# Substitutions in a nanobody against a bacterial relaxase domain

The nanobody covers a mostly helical surface on a bacterial relaxase/mobilization nuclease domain protein, where tyrosines and small side chains lie among charged residues. Structures and effects on binding are all computed by structure prediction, not measured.

Target: MILTALPFLPFLEQNAHRAAEQTATVPEYPRNIRERLQGKKAVQTTPEKDGIQRMVDRAAKRAEGKGAGYDCWAAVHNLKQMAATVAAYGQYGYSPEELDAALVSANADLQDSTAKLKALDAAIREKKELQTQVLAYAKTKPARDGLKAQKTEKARSAYRERHESDFIIADAATRYFRAHGVSKLPSHKALQAEIERLTAEKNAHYNEYREKKARVKELHTVKSNLSQILQGEKDREKKHEHER

Starting nanobody: QVQLVESGGGVVQPGRSLRLSCAASGSTSSILRMGWYRQAPGKQRELVASIGISSGFTNYADSVKGRFTISRDNSKNTMYLQMNSLKPEDTAVYYCYADARGSGPYWSLLGRIYWGQGTQVTVSS

Predicted complex (target, then binder):
Amino acid sequence: MILTALPFLPFLEQNAHRAAEQTATVPEYPRNIRERLQGKKAVQTTPEKDGIQRMVDRAAKRAEGKGAGYDCWAAVHNLKQMAATVAAYGQYGYSPEELDAALVSANADLQDSTAKLKALDAAIREKKELQTQVLAYAKTKPARDGLKAQKTEKARSAYRERHESDFIIADAATRYFRAHGVSKLPSHKALQAEIERLTAEKNAHYNEYREKKARVKELHTVKSNLSQILQGEKDREKKHEHER
Amino acid sequence: QVQLVESGGGVVQPGRSLRLSCAASGSTSSILRMGWYRQAPGKQRELVASIGISSGFTNYADSVKGRFTISRDNSKNTMYLQMNSLKPEDTAVYYCYADARGSGPYWSLLGRIYWGQGTQVTVSS
């Protein structure tokens, strides 16, 4: 659902204000906020590493049989997440178009990162398979040299039969090299260095991928929470219509 | 804070080409992705093309694939959209956009979208 939230910004700010006021009377969080601001930057004391969390559908959880303790926690949790959601929405100036554009952009960046990691994985796999074939072929050298040392065709046939497994491996590796356009075998050291370089490049990009994935998740959470906040306001408007 | 200025719009005949430019200024190191949206009269704004600043990877709307090319000049903080084989349905206001990482300590992952003022492209026979 696309949020048409710009005409609702003052309303959302009122809901964030009300949510903060409701939690300020008793909650642990408001009680220590003055302490945390003394001698520290004005940073929110909620768990920073978790970011904005999804609001709980309390009615659905009660229907599942969750008790009053859970519902109390969920009520406090939802007030905190509503306040955080509205603050993020208002602070960054998202309109419905901007939130959707941010999701499209964040997904495109995640897709780019995923494609890059997949390409690096494929390149690493290819180099490792080449390395395996080069090593297997190298282990057959005594047999290959021994065949060259045979003086008659009869002796060479007998030699190949006695060393059949070695020549099966050598022939398979040669087919691999031909199929992959390998005319000059790289050294094991050179292949290992390249595999290590590609692996390091992949690891460097993995942190960027995680950040992009986290951003997509957080934007979806904000959108989901805003939808719940707006639905809750529609329900309150129905009750006020009845009384007015 | 990022500011974007488009240029290069105009009126052209079908089959011809245009090149749009978008110059970025301000906190350009925070930009994660840039691209182009377009909006025809009475329609919603739609993505045309985008480019990841770090990756260089491009994305295109199906309707422009093979005809439009997005590129970036790293030294000038300028993004380009080469529009070839233009059709009347390409007529729209084209907006440059930038998706920039937010600088706030609490919500640094959310970022912000910046828009240019738009440049008119008209393809008429």

Numbering is sequential along each chain. Substitutions are always in the binder, and each mutant is compared with the reference, the best design so far.

## Tyr97Glu, Leu109Tyr

The first mutant has glutamate in place of Tyr97 and tyrosine in place of Leu109, both in CDR3. Tyr97 grazes target Ser105, while Leu109's backbone hydrogen-bonds to target Arg215. The pair is predicted to reduce affinity sharply. No reliable pose emerges, so contacts offer no explanation.

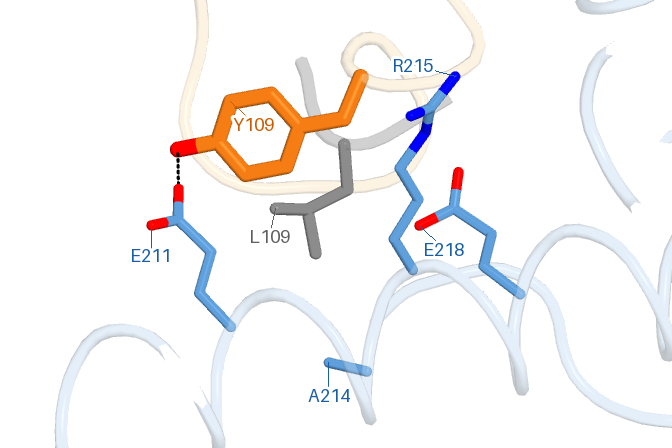
Leu109Tyr near target Glu211, Ala214, Arg215 and Glu218, with the old side chain gray, the new orange and target residues blue. The close-ups each come from a single predicted structure, whose polar contacts are dashed; a bond that most other predictions lack is treated as absent in the text.

## Gly104Ser, Leu110Ile

In CDR3, serine goes in place of Gly104, which brushes target Tyr92, and isoleucine in place of Leu110, which packs against target Tyr92, Glu218 and Leu219 and makes backbone hydrogen bonds to Tyr94 and Arg215. Predicted binding moves neither up nor down, and the reference stays. Ser104 hydrogen-bonds to target Gln91, but Ile110 loses the backbone bonds, perhaps an even trade.

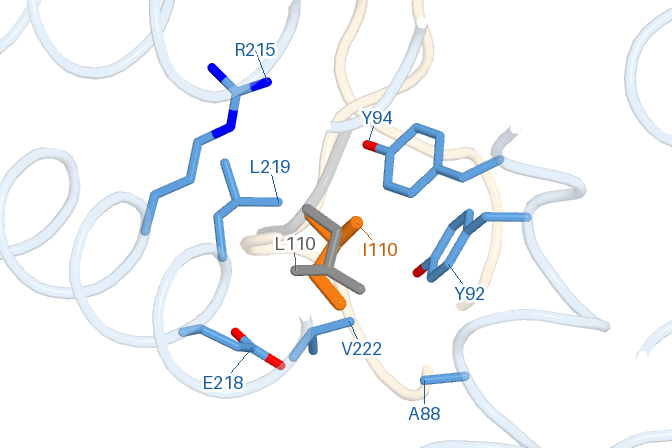
Leu110Ile among target Tyr92, Tyr94, Arg215, Glu218 and Leu219.

## Leu32Met, Phe57Tyr

Methionine in place of Leu32 (CDR1) accompanies tyrosine in place of Phe57 (CDR2). Leu32 skims target Asp109 and Arg215; Phe57 rests on target Asp112. The computed call is a gain, and both carry forward. Tyr57 also reaches target Ala115, while Met32 remains peripheral. Broader packing may help, though neither substitution is isolated.

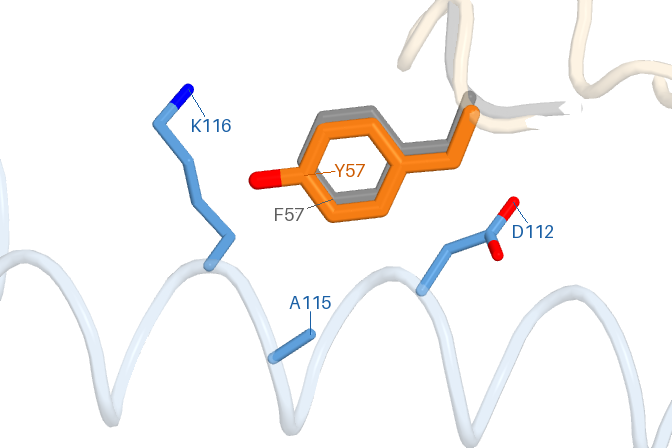
Phe57Tyr beside target Asp112, Ala115 and Lys116.

## Met32Leu, Tyr57Asn, Tyr106Arg, Trp107Tyr

This mutant has leucine in place of the peripheral Met32, asparagine in place of Tyr57, arginine in place of Tyr106 and tyrosine in place of Trp107. The last three originals touch target Asp112 and Ala115, Ala84, and Ile52, respectively. Modelled binding is essentially unchanged, so none is kept. Asn57 hydrogen-bonds to target Asp112, Arg106 makes only glancing contacts, and Tyr107 adds packing on target Ala88 and Tyr92. These positions seem accommodating.

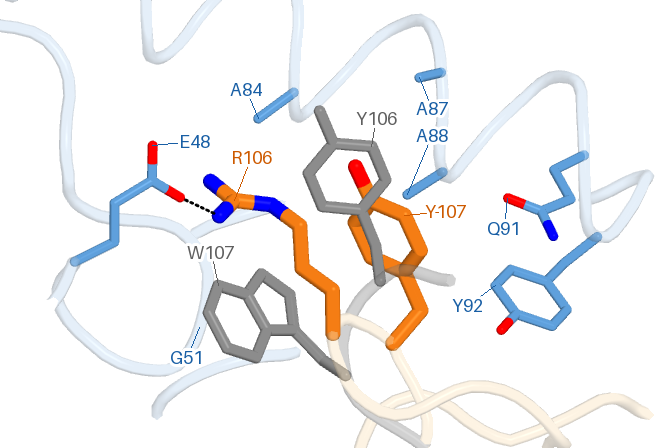
Trp107Tyr and Tyr106Arg near target Glu48, Ala84, Ala88 and Tyr92.

## Leu110Ala

Alanine in place of Leu110 shortens the side chain lying against target Tyr92, Glu218 and Leu219. This flags a predicted affinity gain and becomes the reference. Ala110 keeps both backbone hydrogen bonds and packs against target Tyr92 and Tyr94, while binder Leu109 settles onto target Ala214. A methyl group probably lets the loop seat more comfortably.

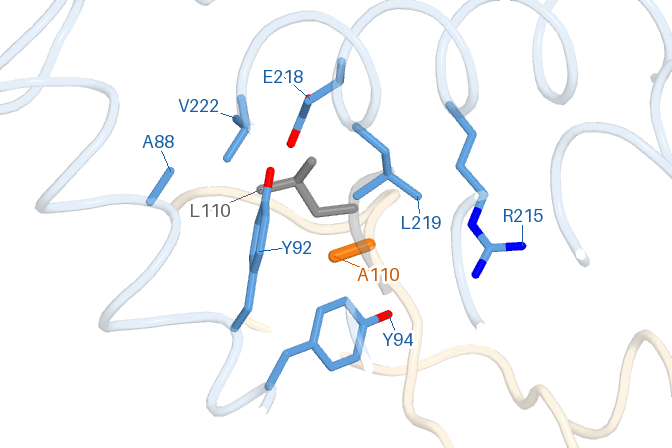
Leu110Ala among target Tyr92, Tyr94, Arg215, Glu218 and Leu219.

## Trp107Tyr

Here tyrosine in place of Trp107, now resting on target Ala88, comes alone. Expected affinity stands level with the reference, which is retained. Tyr107 packs against target Gln91 and Tyr92 instead, suggesting that this ring's exact partners matter little.

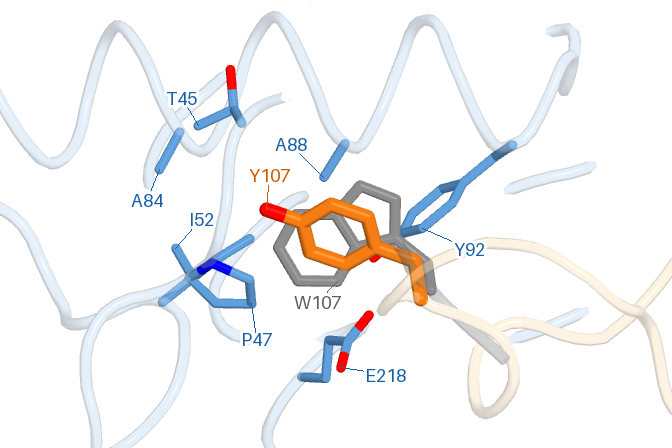
Trp107Tyr near target Ile52, Ala84, Ala88 and Tyr92.

## Arg33His, Tyr57Phe, Leu109Trp, Arg112Met

Histidine in place of Arg33 comes with phenylalanine in place of Tyr57, tryptophan in place of Leu109 and methionine in place of Arg112. On the target, Arg33 forms salt bridges with Asp109 and Asp112, Tyr57 covers Asp112 and Ala115, Leu109 lies against Ala214 and Arg215, and Arg112 grazes Tyr94. The combination is predicted to cut affinity severely and yields no dependable pose. Like the first mutant, it puts an aromatic at 109, so crowding there is plausible but unproven.

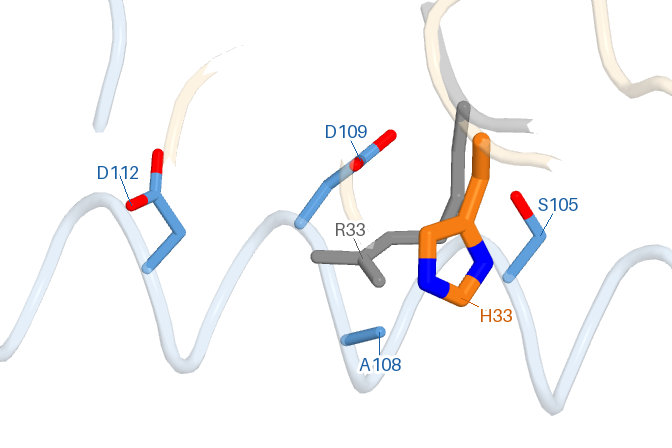
Arg33His beside target Ser105, Ala108, Asp109 and Asp112.

## Asn59Leu

Leucine in place of Asn59 alters a CDR2 residue that only brushes target Ala108. Predicted binding goes steeply downward, with no trustworthy pose. So faint a contact cannot explain this; the polar amide may instead support the binder's own conformation.

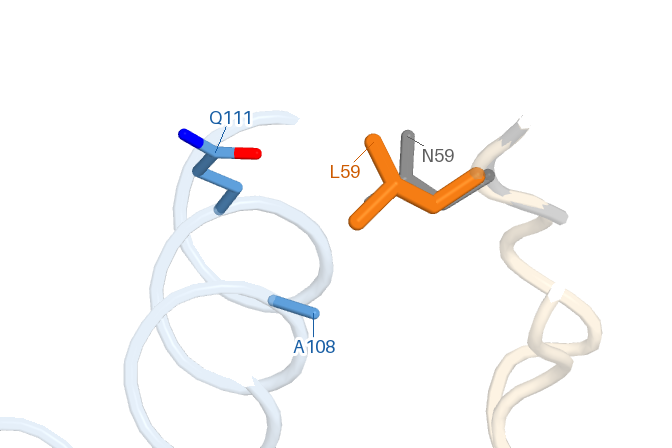
Asn59Leu, laid onto the earlier pose, near target Ala108 and Gln111.

## Tyr97Glu, Ile113Ala

Glutamate in place of Tyr97, which grazes target Ser105, now joins alanine in place of Ile113, which packs against target Tyr94, Glu98 and Ala102. The computed call is a large loss. The pose shifts, Ala113 keeps only Tyr94 of those partners, and binder Arg33 loses its bridge to target Asp112. Lost hydrophobic bulk or added negative charge near an acidic helix could be responsible.

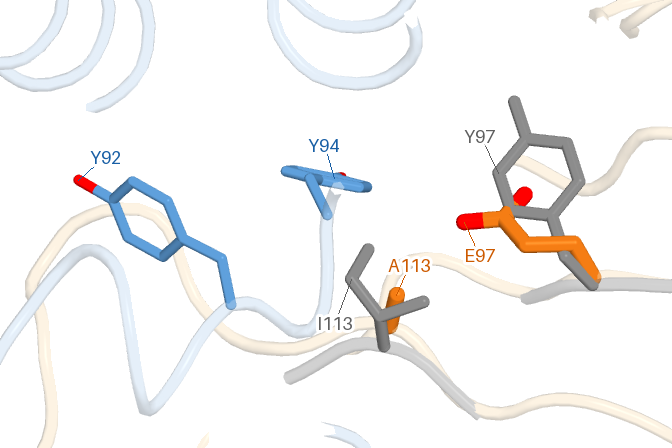
Ile113Ala and Tyr97Glu with target Tyr92 and Tyr94, the old binder laid onto the new pose.

## Tyr57Gly, Asp99His, Gly102Arg, Trp107Phe

This mutant has glycine in place of Tyr57, histidine in place of Asp99, arginine in place of Gly102 and phenylalanine in place of Trp107. Tyr57 covers target Asp112 and Ala115, Trp107 touches target Ala88, and Gly102 has no steady partner. Asp99 hydrogen-bonds to target Ser105 and pairs with Arg215, but sits near the like-charged Asp109.

Modelled binding improves, and all four carry forward. His99 keeps the Ser105 bond and adds packing on target Ala102, giving up both salt bridge and repulsion. Arg102 hydrogen-bonds to the backbone of target Gln91 and Tyr92. Gly57 and Phe107 largely withdraw, so His99 and Arg102 are likelier contributors, though neither is isolated.

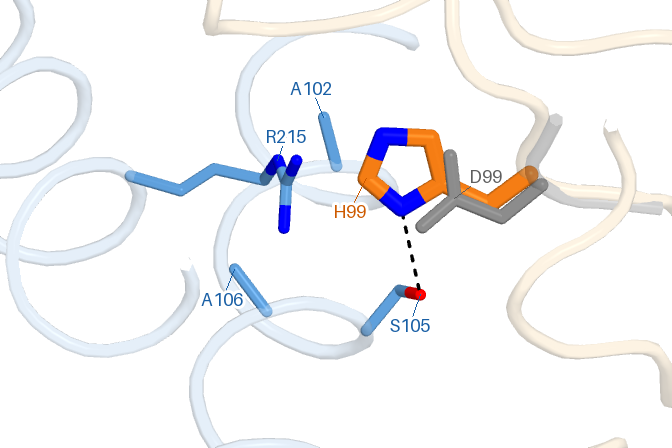
Asp99His beside target Ala102, Ser105, Ala106 and Arg215.

## Ala110Glu

Glutamate in place of Ala110 puts a charge where a methyl meets target Tyr92, Tyr94 and Leu219. This flags a predicted affinity loss. Glu110 merely grazes target Arg215, and the backbone hydrogen bonds from binder positions 109 and 110 disappear. A carboxylate probably cannot settle into this hydrophobic niche.

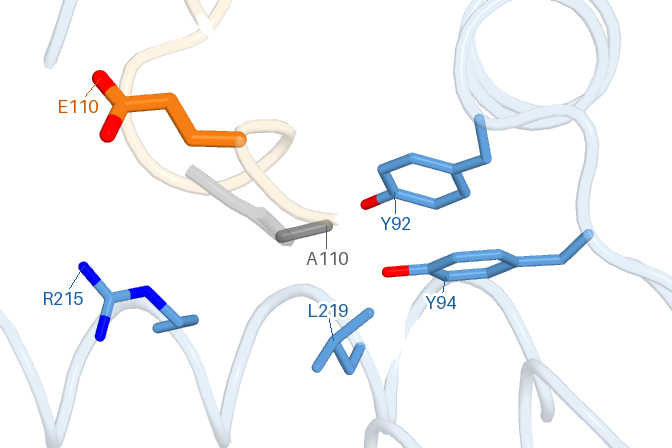
Ala110Glu among target Tyr92, Tyr94, Arg215 and Leu219.

## Arg33His, Ser108Asn

Histidine in place of Arg33, the partner of target Asp109 and Asp112, comes with asparagine in place of Ser108, which skims target Tyr92. Expected affinity stands level with the reference, and neither is kept. In a shifted pose, His33 hydrogen-bonds to target Asp109 and Asn108 packs against Tyr92. The salt bridges appear replaceable, at least in this pairing.

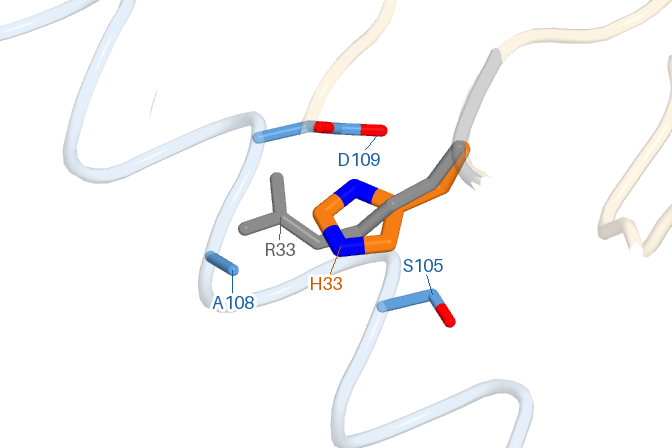
Arg33His with target Ser105, Ala108 and Asp109, the old binder laid onto the new pose.

## Met32Leu, Gly57Phe, Pro105Ser, Ala110Leu

Here leucine goes in place of both Met32 and Ala110, phenylalanine in place of Gly57 and serine in place of Pro105. Met32 now rests on target Arg215, Ala110 fills its niche, Gly57 brushes target Asp112, and Pro105 has no steady partner. The set is predicted to reduce affinity greatly. Phe57 gains packing, but Leu32 loosens and binder Leu109 leaves target Ala214 and Glu218. Bulk at 110 may displace the loop, and losing proline may slacken it.

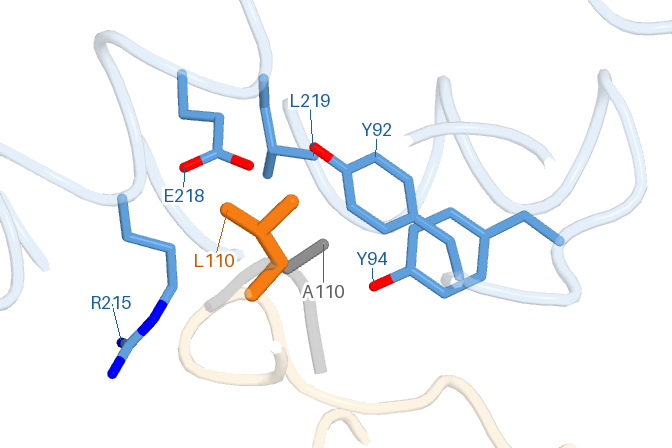
Ala110Leu among target Tyr92, Tyr94, Arg215, Glu218 and Leu219.

## Met32Gln, Tyr97Gln, His99Leu, Ala110Tyr

Glutamine in place of both Met32 and Tyr97 joins leucine in place of His99 and tyrosine in place of Ala110. On the target, Met32 meets Arg215, Tyr97 grazes Ser105, His99 hydrogen-bonds to it, and Ala110 nestles by Tyr92 and Tyr94. Predicted binding goes far downward. The pose shifts, Leu99 cannot make the Ser105 bond, and binder Arg101 loses its salt bridge to target Glu211. Tyr110 hydrogen-bonds to target Glu218 but releases Tyr94, perhaps because the ring is too large.

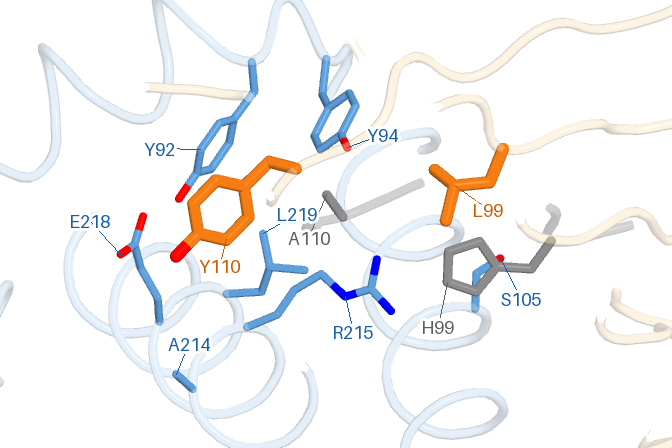
Ala110Tyr and His99Leu near target Tyr92, Tyr94, Ser105, Arg215 and Glu218.

## His99Asp, Arg101Lys, Pro105Ser, Ala110Leu

This mutant has aspartate in place of His99, lysine in place of Arg101, serine in place of Pro105 and leucine in place of Ala110. His99 contacts target Ala102 and Ser105, Arg101 pairs with target Glu211, Pro105 lacks a steady partner, and Ala110 occupies its niche. The computed call is a loss. The pose shifts, Asp99 regains the Arg215 bridge and the Asp109 repulsion, and Lys101 hardly reaches target Glu211. Binder Leu109 again leaves target Ala214, consistent with crowding by Leu110.

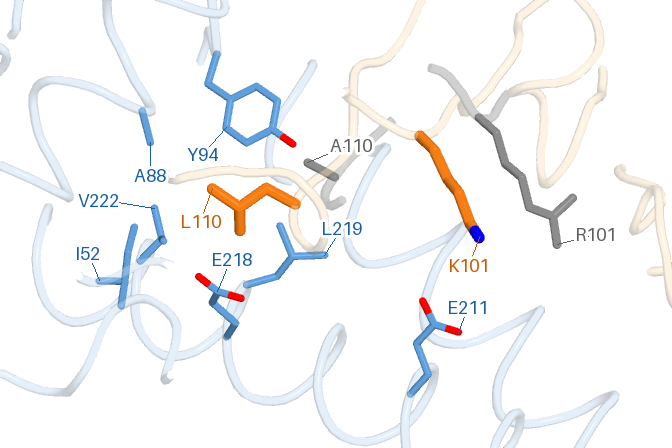
Ala110Leu and Arg101Lys near target Tyr94, Glu211, Glu218, Leu219 and Val222.

## What this target wants

The best design carries Met32, Gly57, His99, Arg102, Phe107 and Ala110. It is predicted to bind far better than the start, with a confidently modelled interface.

Final nanobody: QVQLVESGGGVVQPGRSLRLSCAASGSTSSIMRMGWYRQAPGKQRELVASIGISSGGTNYADSVKGRFTISRDNSKNTMYLQMNSLKPEDTAVYYCYAHARRSGPYFSLAGRIYWGQGTQVTVSS

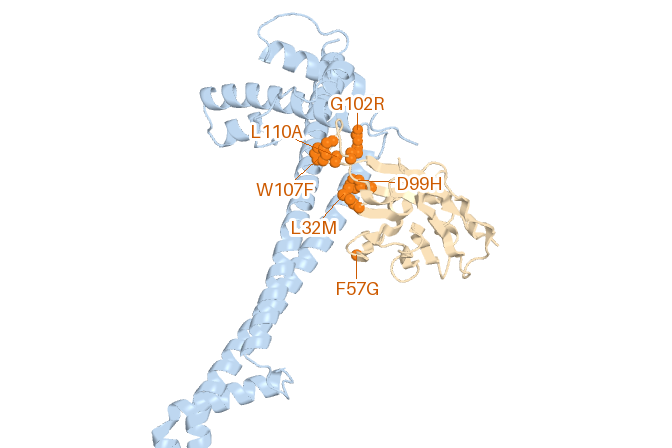
The whole final complex, target pale blue and binder pale orange, with side chains that differ from the start as orange spheres.

The predictions favor a CDR3 whose backbone at 109–111 hydrogen-bonds to target Arg215 and Tyr94. The clearest preference is for small, nonpolar alanine at 110, with leucine at 109 and isoleucine at 113 supplying hydrophobic packing.

Elsewhere they favor hydrogen-bond donors facing the target's polar groups: His99 at Ser105, Arg101 at Glu211, Arg102 at the Gln91–Tyr92 backbone, and arginine or possibly histidine at 33 against Asp109. Binder positions 57 and 107 appear permissive.

They disfavor glutamate or leucine at 110 and leucine at 59, each compared singly. Aromatics at 109 or 110, replacing Tyr97 or Pro105, and trimming Ile113 also look risky, though these appear only in combinations.